Target, a bacterial cyclophilin-like domain-containing protein: MKLKMTIGQDEYIATLIDSKAVEGFITQLPLKLTLQDYAGAEKISDLPARLSAEGSPPGTAASIGDLAYYAPWGNLAIFYKSSGYASGLIKLGSIEYNAKKLASYNKPIEALLEIVNE

Starting minibinder: SEAFRARRIETEEQFRAQLLKHRPRMTVEDMVAQYERAMSLLRAQAENEEDEEIYEEARVAMREFLLEQIAEAQ

In silico complex, binder last:
């Protein structure tokens, strides 16, 4: 299953994993989110509803391009730098190409997230 | 470096904002984990001894803020 994220003229495609967290995330799509930078490593935005952590590891490390949910804040996190293990971080999937381009957005930006039917 | 100093300041502001925003729903363990996460993300960007000193200043300041929030939650 694939997600498309559109920011202005930029498009990103992510592959989502098979989990209860992703099942809940998909039910909220399409979403228009305002992404803001966090700690020079990720873009974050609150989700309208919380996701289930059932069946997910208690935490994970993040690689460049990972889409994740940070349970303590209830937000989507999209990484353009690696991050060490964090409790409460739940992987949802990963961007296939050009994730490092996310670093080029220097102010809050609007993103449209939608499922791509193949 | 000046780039890392700017990052440290931004990260501290972001951490404070997020901690205050979510405090009503968080346990002490959640607050500590968020501090550790912010510190880990910032430390990964330190490249030299000056950056390590800036990081240590941030660690102390942000830990003090964390402890204030934990105390207020009790």
């Amino acid at each position: 299953m694939k997600l498309k994220m559109t920011i202005g003229q930029d498009e990103y495609i992510a592959t989502l994993i098979d989990s209860k967290a992703v099942e809940g995330f998909i039910t909220q799509l399409p979403l228009k989110l305002t992404l803001q930078d966090y700690a020079g490593a990720e873009k974050i935005s609150d989700l309208p509803a919380r996701l289930s952590a059932e069946g997910s590891p208690p935490g994970t490390a993040a690689s460049i391009g990972d889409l994740a949910y940070y349970a303590p804040w209830g937000n989507l996190a999209i990484f353009y730098k690696s991050s060490g293990y964090a409790s409460g971080l739940i992987k949802l999937g990963s961007i296939e190409y050009n994730a490092k381009k996310l670093a080029s957005y220097n102010k809050p930006i609007e993103a449209l997230l939608e499922i791509v039917n193949e | 470096s000046e780039a890392f100093r700017a990052r440290r300041i931004e990260t501290e502001e972001q951490f404070r904002a997020q901690l205050l925003k979510h405090r009503p729903r968080m346990t002490v363990e959640d607050m500590v984990a968020q501090y550790e996460r912010a510190m880990s993300l910032l430390r990964a960007q330190a490249e030299n001894e000056e950056d390590e000193e800036i990081y240590e200043e941030a660690r102390v300041a942000m830990r003090e803020f964390l402890l204030e929030q934990i105390a207020e939650a009790q």

All structures here are generated by a model, and every effect on binding is predicted from them rather than measured.

## Step 1: Q18I

Q18I gives a poorer predicted binder. In the binder's first helix, Q18 rests against target W73. With isoleucine the complex cannot be placed reliably, so the cause is uncertain, and the starting design remains the baseline.

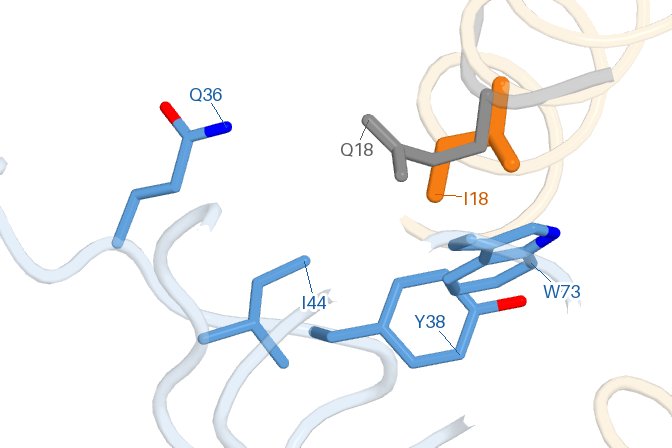
Q18I near target Y38, I44 and W73, with the old side chain gray, the new one orange and target residues blue. Only one of the repeated predictions is pictured each time, with dashes for its possible hydrogen bonds; the text goes by what most predictions agree on, which may be fewer bonds.

## Step 2: L41Y

L41Y brings a large predicted gain and becomes the baseline. In the second helix, leucine contacts target Y38, A39 and S83. Tyrosine trades Y38 for A41 and E42 and hydrogen-bonds to E42 and S83, which suggests that a hydroxyl-bearing ring suits this partly polar site. Elsewhere, binder M26 reaches target W73 and binder D30 reaches target P72, although binder Q34, R37 and Q45 give up some interactions.

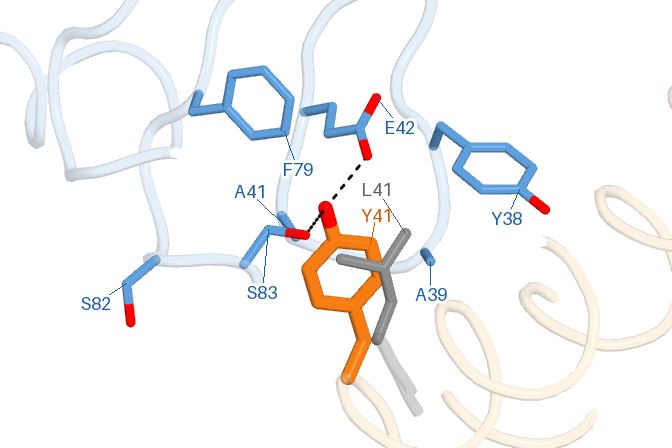
L41Y among target Y38, A39, A41, E42 and S83.

## Step 3: M26Y

The predicted effect of M26Y is strongly negative. M26, in the loop between the first two helices, lies against target W73. A rigid ring may fit there less easily than flexible methionine, but the variant has no dependable docked structure to confirm this.

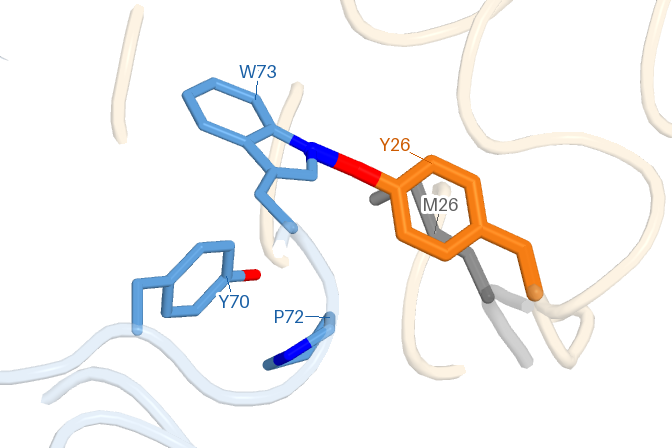
M26Y beside target Y70, P72 and W73.

## Step 4: R37F

R37F is expected to reduce affinity sharply. Phenylalanine contacts target Y38, E42, F79 and S83, but cannot replace arginine's salt bridge to E42. Binder Y41, one turn along the second helix, also loses its hold on E42. The added packing apparently cannot make up for leaving this carboxylate without those partners.

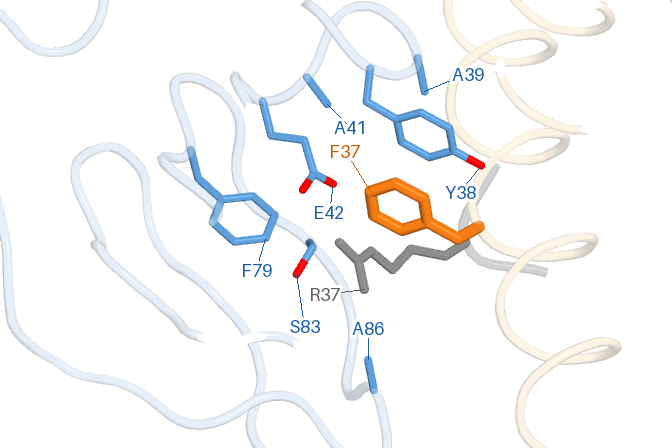
R37F with target Y38, E42, F79 and S83.

## Step 5: Q34E

Q34E leaves predicted binding about the same. Like glutamine, glutamate in this second-helix position hydrogen-bonds to target Y70 and touches W73. It adds a hydrogen bond to target Y38 and shifts its packing from Y70 to Y38. The cost of partly burying a charge may offset the new bond. The baseline keeps Q34.

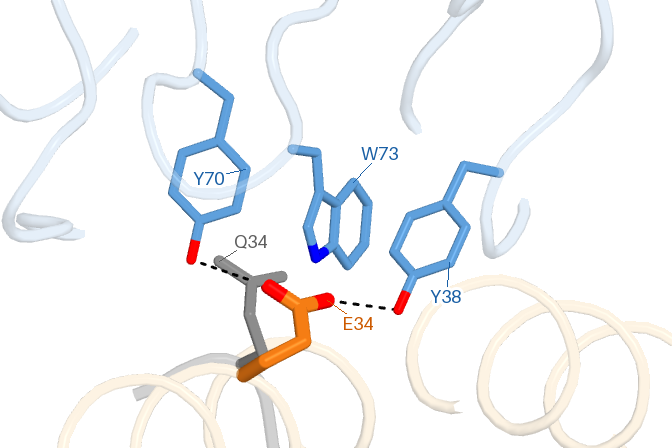
Q34E beside target Y38, Y70 and W73.

## Step 6: A33D

A33D yields a better predicted binder and is carried forward with Y41. Alanine, in the second helix, has no consistent target contact, and aspartate only grazes target S87. A polar side chain may suit this edge of the interface, though so little contact does not explain the gain.

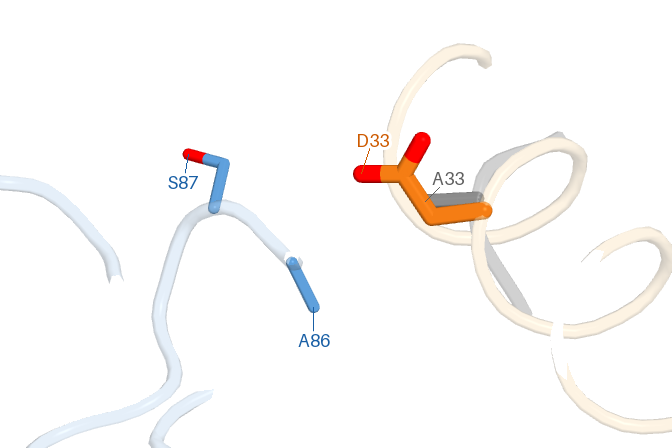
A33D near target A86 and S87.

## Step 7: H22V and R25I

Together, H22V and R25I produce a large predicted loss. They remove the first-helix histidine that lies against target W73 and the loop arginine that sits near the like charge of target R50. The resulting binding mode is uncertain, and neither substitution can be blamed individually.

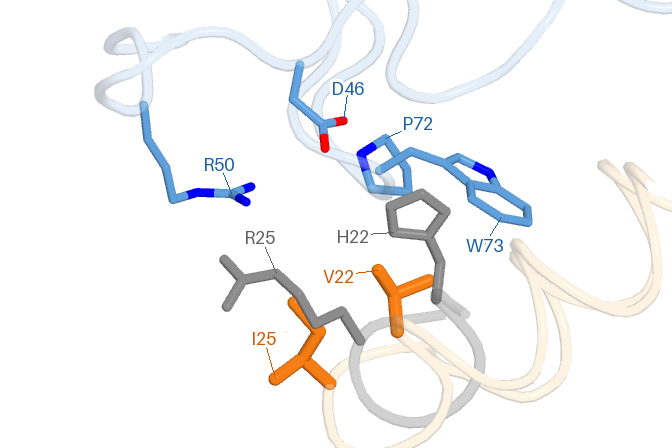
H22V and R25I near target D46, R50, P72 and W73.

## Step 8: M26K and Y41H

M26K with Y41H makes a much poorer predicted binder. Lysine still lies against target W73. Histidine keeps the hydrogen bond to target E42 but no longer reaches S83. Binder H22 also loses target W73, and binder Q34 loses its bond to target Y70. Either substitution could be responsible.

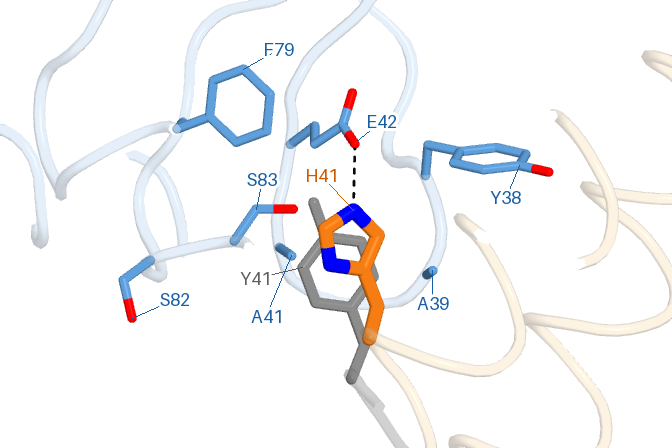
Y41H among target A39, A41, E42 and S83.

## Step 9: S40A

For S40A the predicted effect is negative. Neither serine nor alanine at this second-helix position touches the target consistently, so the contacts offer no explanation. S40 stays.

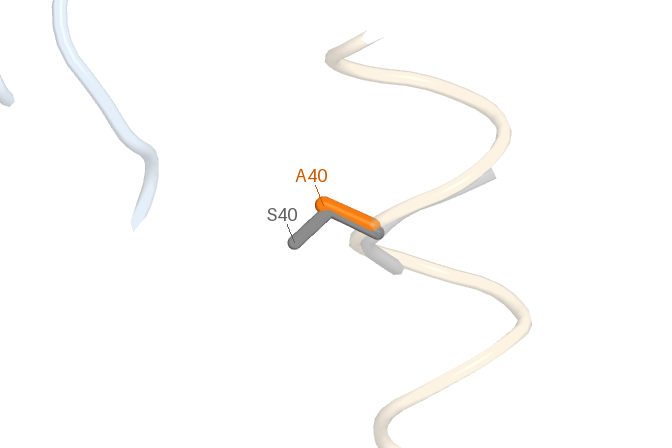
S40A, with no target residue close enough to draw.

## Step 10: E29W and Y41Q

Combining E29W and Y41Q is expected to reduce affinity greatly. In the second helix, tryptophan replaces a glutamate that only brushes target S87, while glutamine replaces the ring bonded to target E42 and S83. No trustworthy arrangement of the complex emerges, and the two effects cannot be separated.

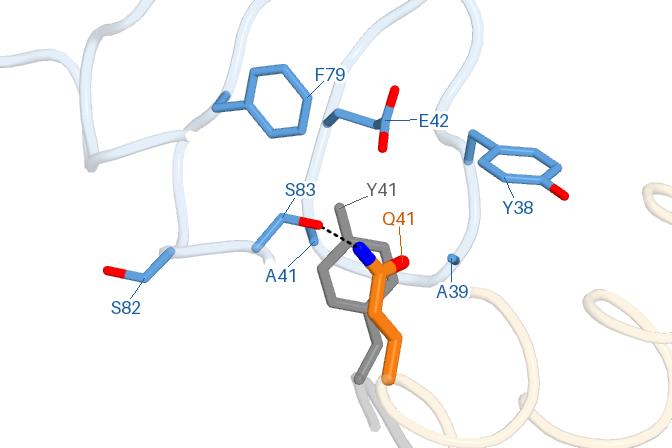
Y41Q near target A39, A41, E42 and S83.

## Step 11: F15Q and D30G

A large predicted loss follows F15Q and D30G. In the baseline, F15 of the first helix skims target Y38, and D30 of the second rests against target P72. Losing a hydrophobic ring or adding a flexible glycine could unsettle the helices, but the modelled complex is too uncertain to tell.

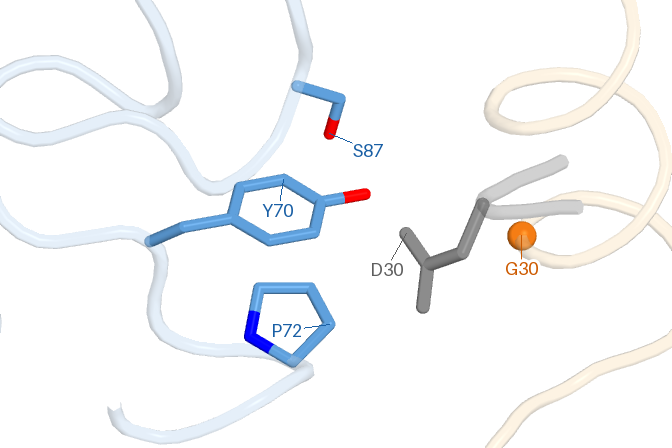
D30G beside target Y70, P72 and S87.

## Step 12: A38G

A38G is a poorer predicted binder than the baseline. The binder's alanine makes faint contact with target Y38, and glycine makes no steady contact. Glycine's weaker preference for helices may matter as much as the missing methyl group.

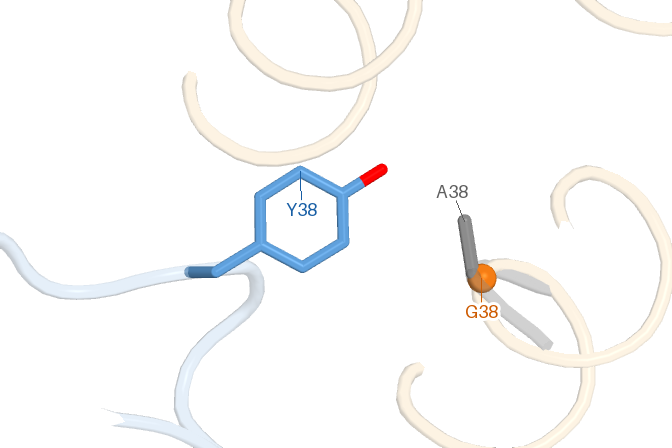
A38G next to target Y38.

## Step 13: H22I and Y41M

The pair H22I and Y41M has a strongly negative predicted effect. It removes both the histidine ring against target W73 and the tyrosine hydroxyl by target E42 and S83. The variant cannot be docked with confidence, leaving each substitution's share unknown.

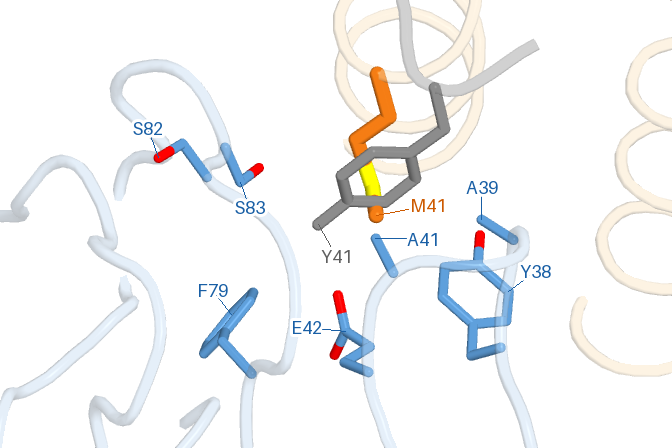
Y41M near target A39, A41, E42 and S83.

## Step 14: Q18E and R25W

With Q18E and R25W, the design is a far poorer predicted binder. One puts a charge where glutamine contacts target Y38 and W73, and the other puts a bulky ring in the loop near target R50. Without a reliable bound structure, the cause stays open.

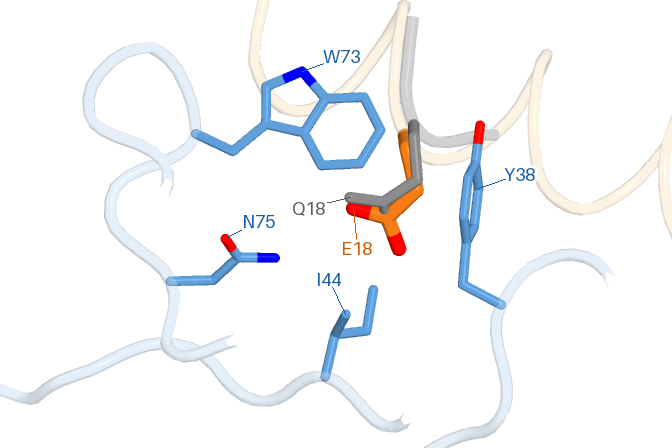
Q18E near target Y38, I44, W73 and N75.

## Step 15: Y41L

Reverting with Y41L causes a large predicted loss. Leucine returns to target Y38, A39 and S83, without tyrosine's hydrogen bonds. Binder Q34 switches its hydrogen bond from target Y70 to W73, while binder M26 and D30 lose target W73 and P72. This largely reverses step 2, suggesting that position 41 influences how the distant loop sits.

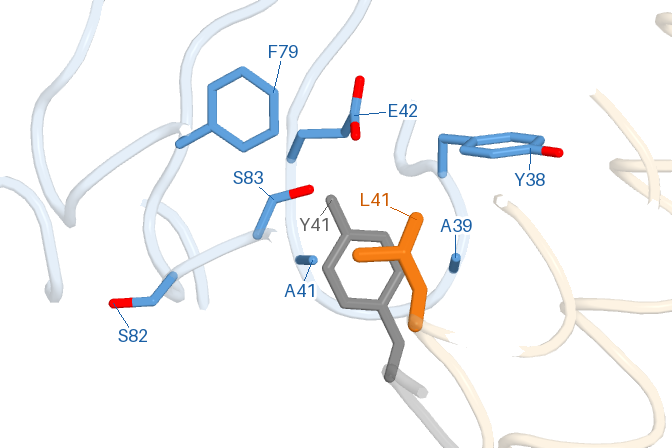
Y41L among target Y38, A39, E42 and S83.

## Step 16: R25W

R25W alone is expected to reduce affinity markedly. Tryptophan removes the like-charge pairing with target R50 and hydrogen-bonds to the backbone of target P72. Both changes look favorable, so the contacts do not account for the result. The ring may be too bulky for this loop.

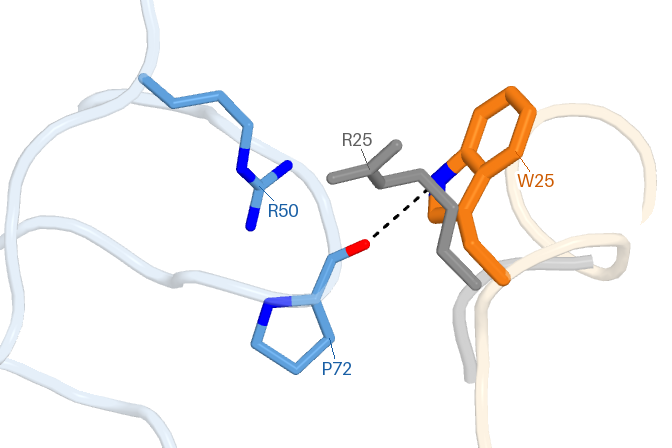
R25W near target R50 and P72.

## Step 17: R25H and R37K

R25H with R37K produces no clear predicted change, and neither is kept. Histidine ends the charge pairing with target R50 and just reaches P72. Lysine preserves the salt bridge to target E42 but drops a hydrogen bond to S83, while binder D33 gains one to the backbone of target S87. Positive charge may be what counts at position 37, although the two substitutions could be offsetting each other.

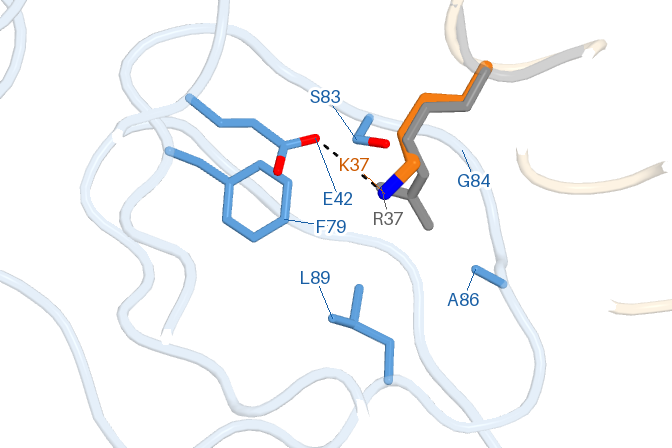
R37K with target E42, S83 and A86.

## Step 18: Q34S and Y41L

Q34S together with Y41L is expected to enhance affinity, and both enter the baseline. Serine still contacts target Y70 and W73, without glutamine's hydrogen bond to Y70. Leucine again meets target Y38, A39 and S83. Binder H22 gains a hydrogen bond to the backbone of target W73, and binder R37 trades its bond to target S83 for contact with Y70.

This design differs from that of step 15 only by Q34S, so serine is what turns a large predicted loss into a gain. Binder M26 and D30 now keep their contacts despite the leucine, perhaps because the smaller residue lets this end of the binder settle against target P72 and W73.

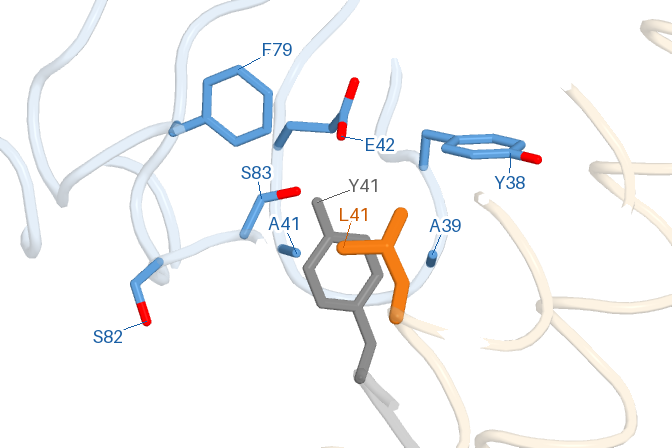
Y41L with target Y38, A39, A41, E42 and S83.

## The resulting design

The best design overall comes from step 18: SEAFRARRIETEEQFRAQLLKHRPRMTVEDMVDSYERAMSLLRAQAENEEDEEIYEEARVAMREFLLEQIAEAQ

It differs from the start by A33D and Q34S. It is a far better predicted binder, with a confidently modelled interface.

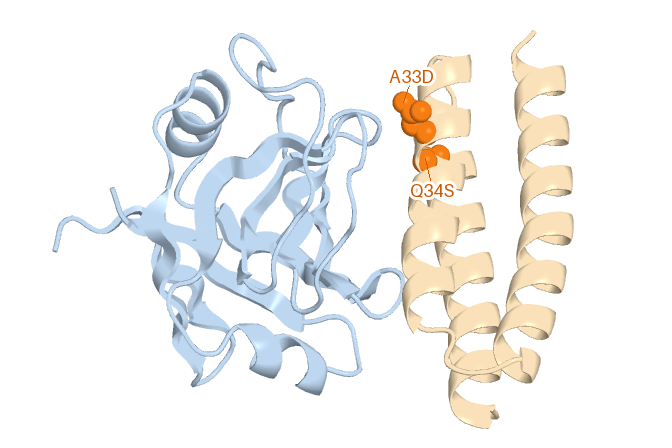
The final complex, target pale blue and binder pale orange, with side chains that differ from the start as orange spheres.

## What this target wants

The predictions favor close packing around target Y70, P72 and W73, supplied by binder Q18, H22, M26, D30 and S34. They also favor a positive side chain at binder position 37, facing target E42, and aspartate over alanine at 33.

Positions 34 and 41 are best chosen together. With glutamine at 34, the predictions strongly prefer hydrogen-bonding tyrosine to leucine at 41, yet serine with leucine does better still. Serine with tyrosine is untested.

Binder Q14 and Q45 hydrogen-bond to the target backbone at A39, and binder K21 forms a salt bridge with target D46. These positions are never varied, so their importance is only inferred.

The predictions argue against tryptophan at binder position 25, tyrosine at 26, phenylalanine at 37, isoleucine at 18, glycine at 38 and alanine at 40. Extra contacts or the removal of a like-charge pair do not by themselves ensure a predicted gain.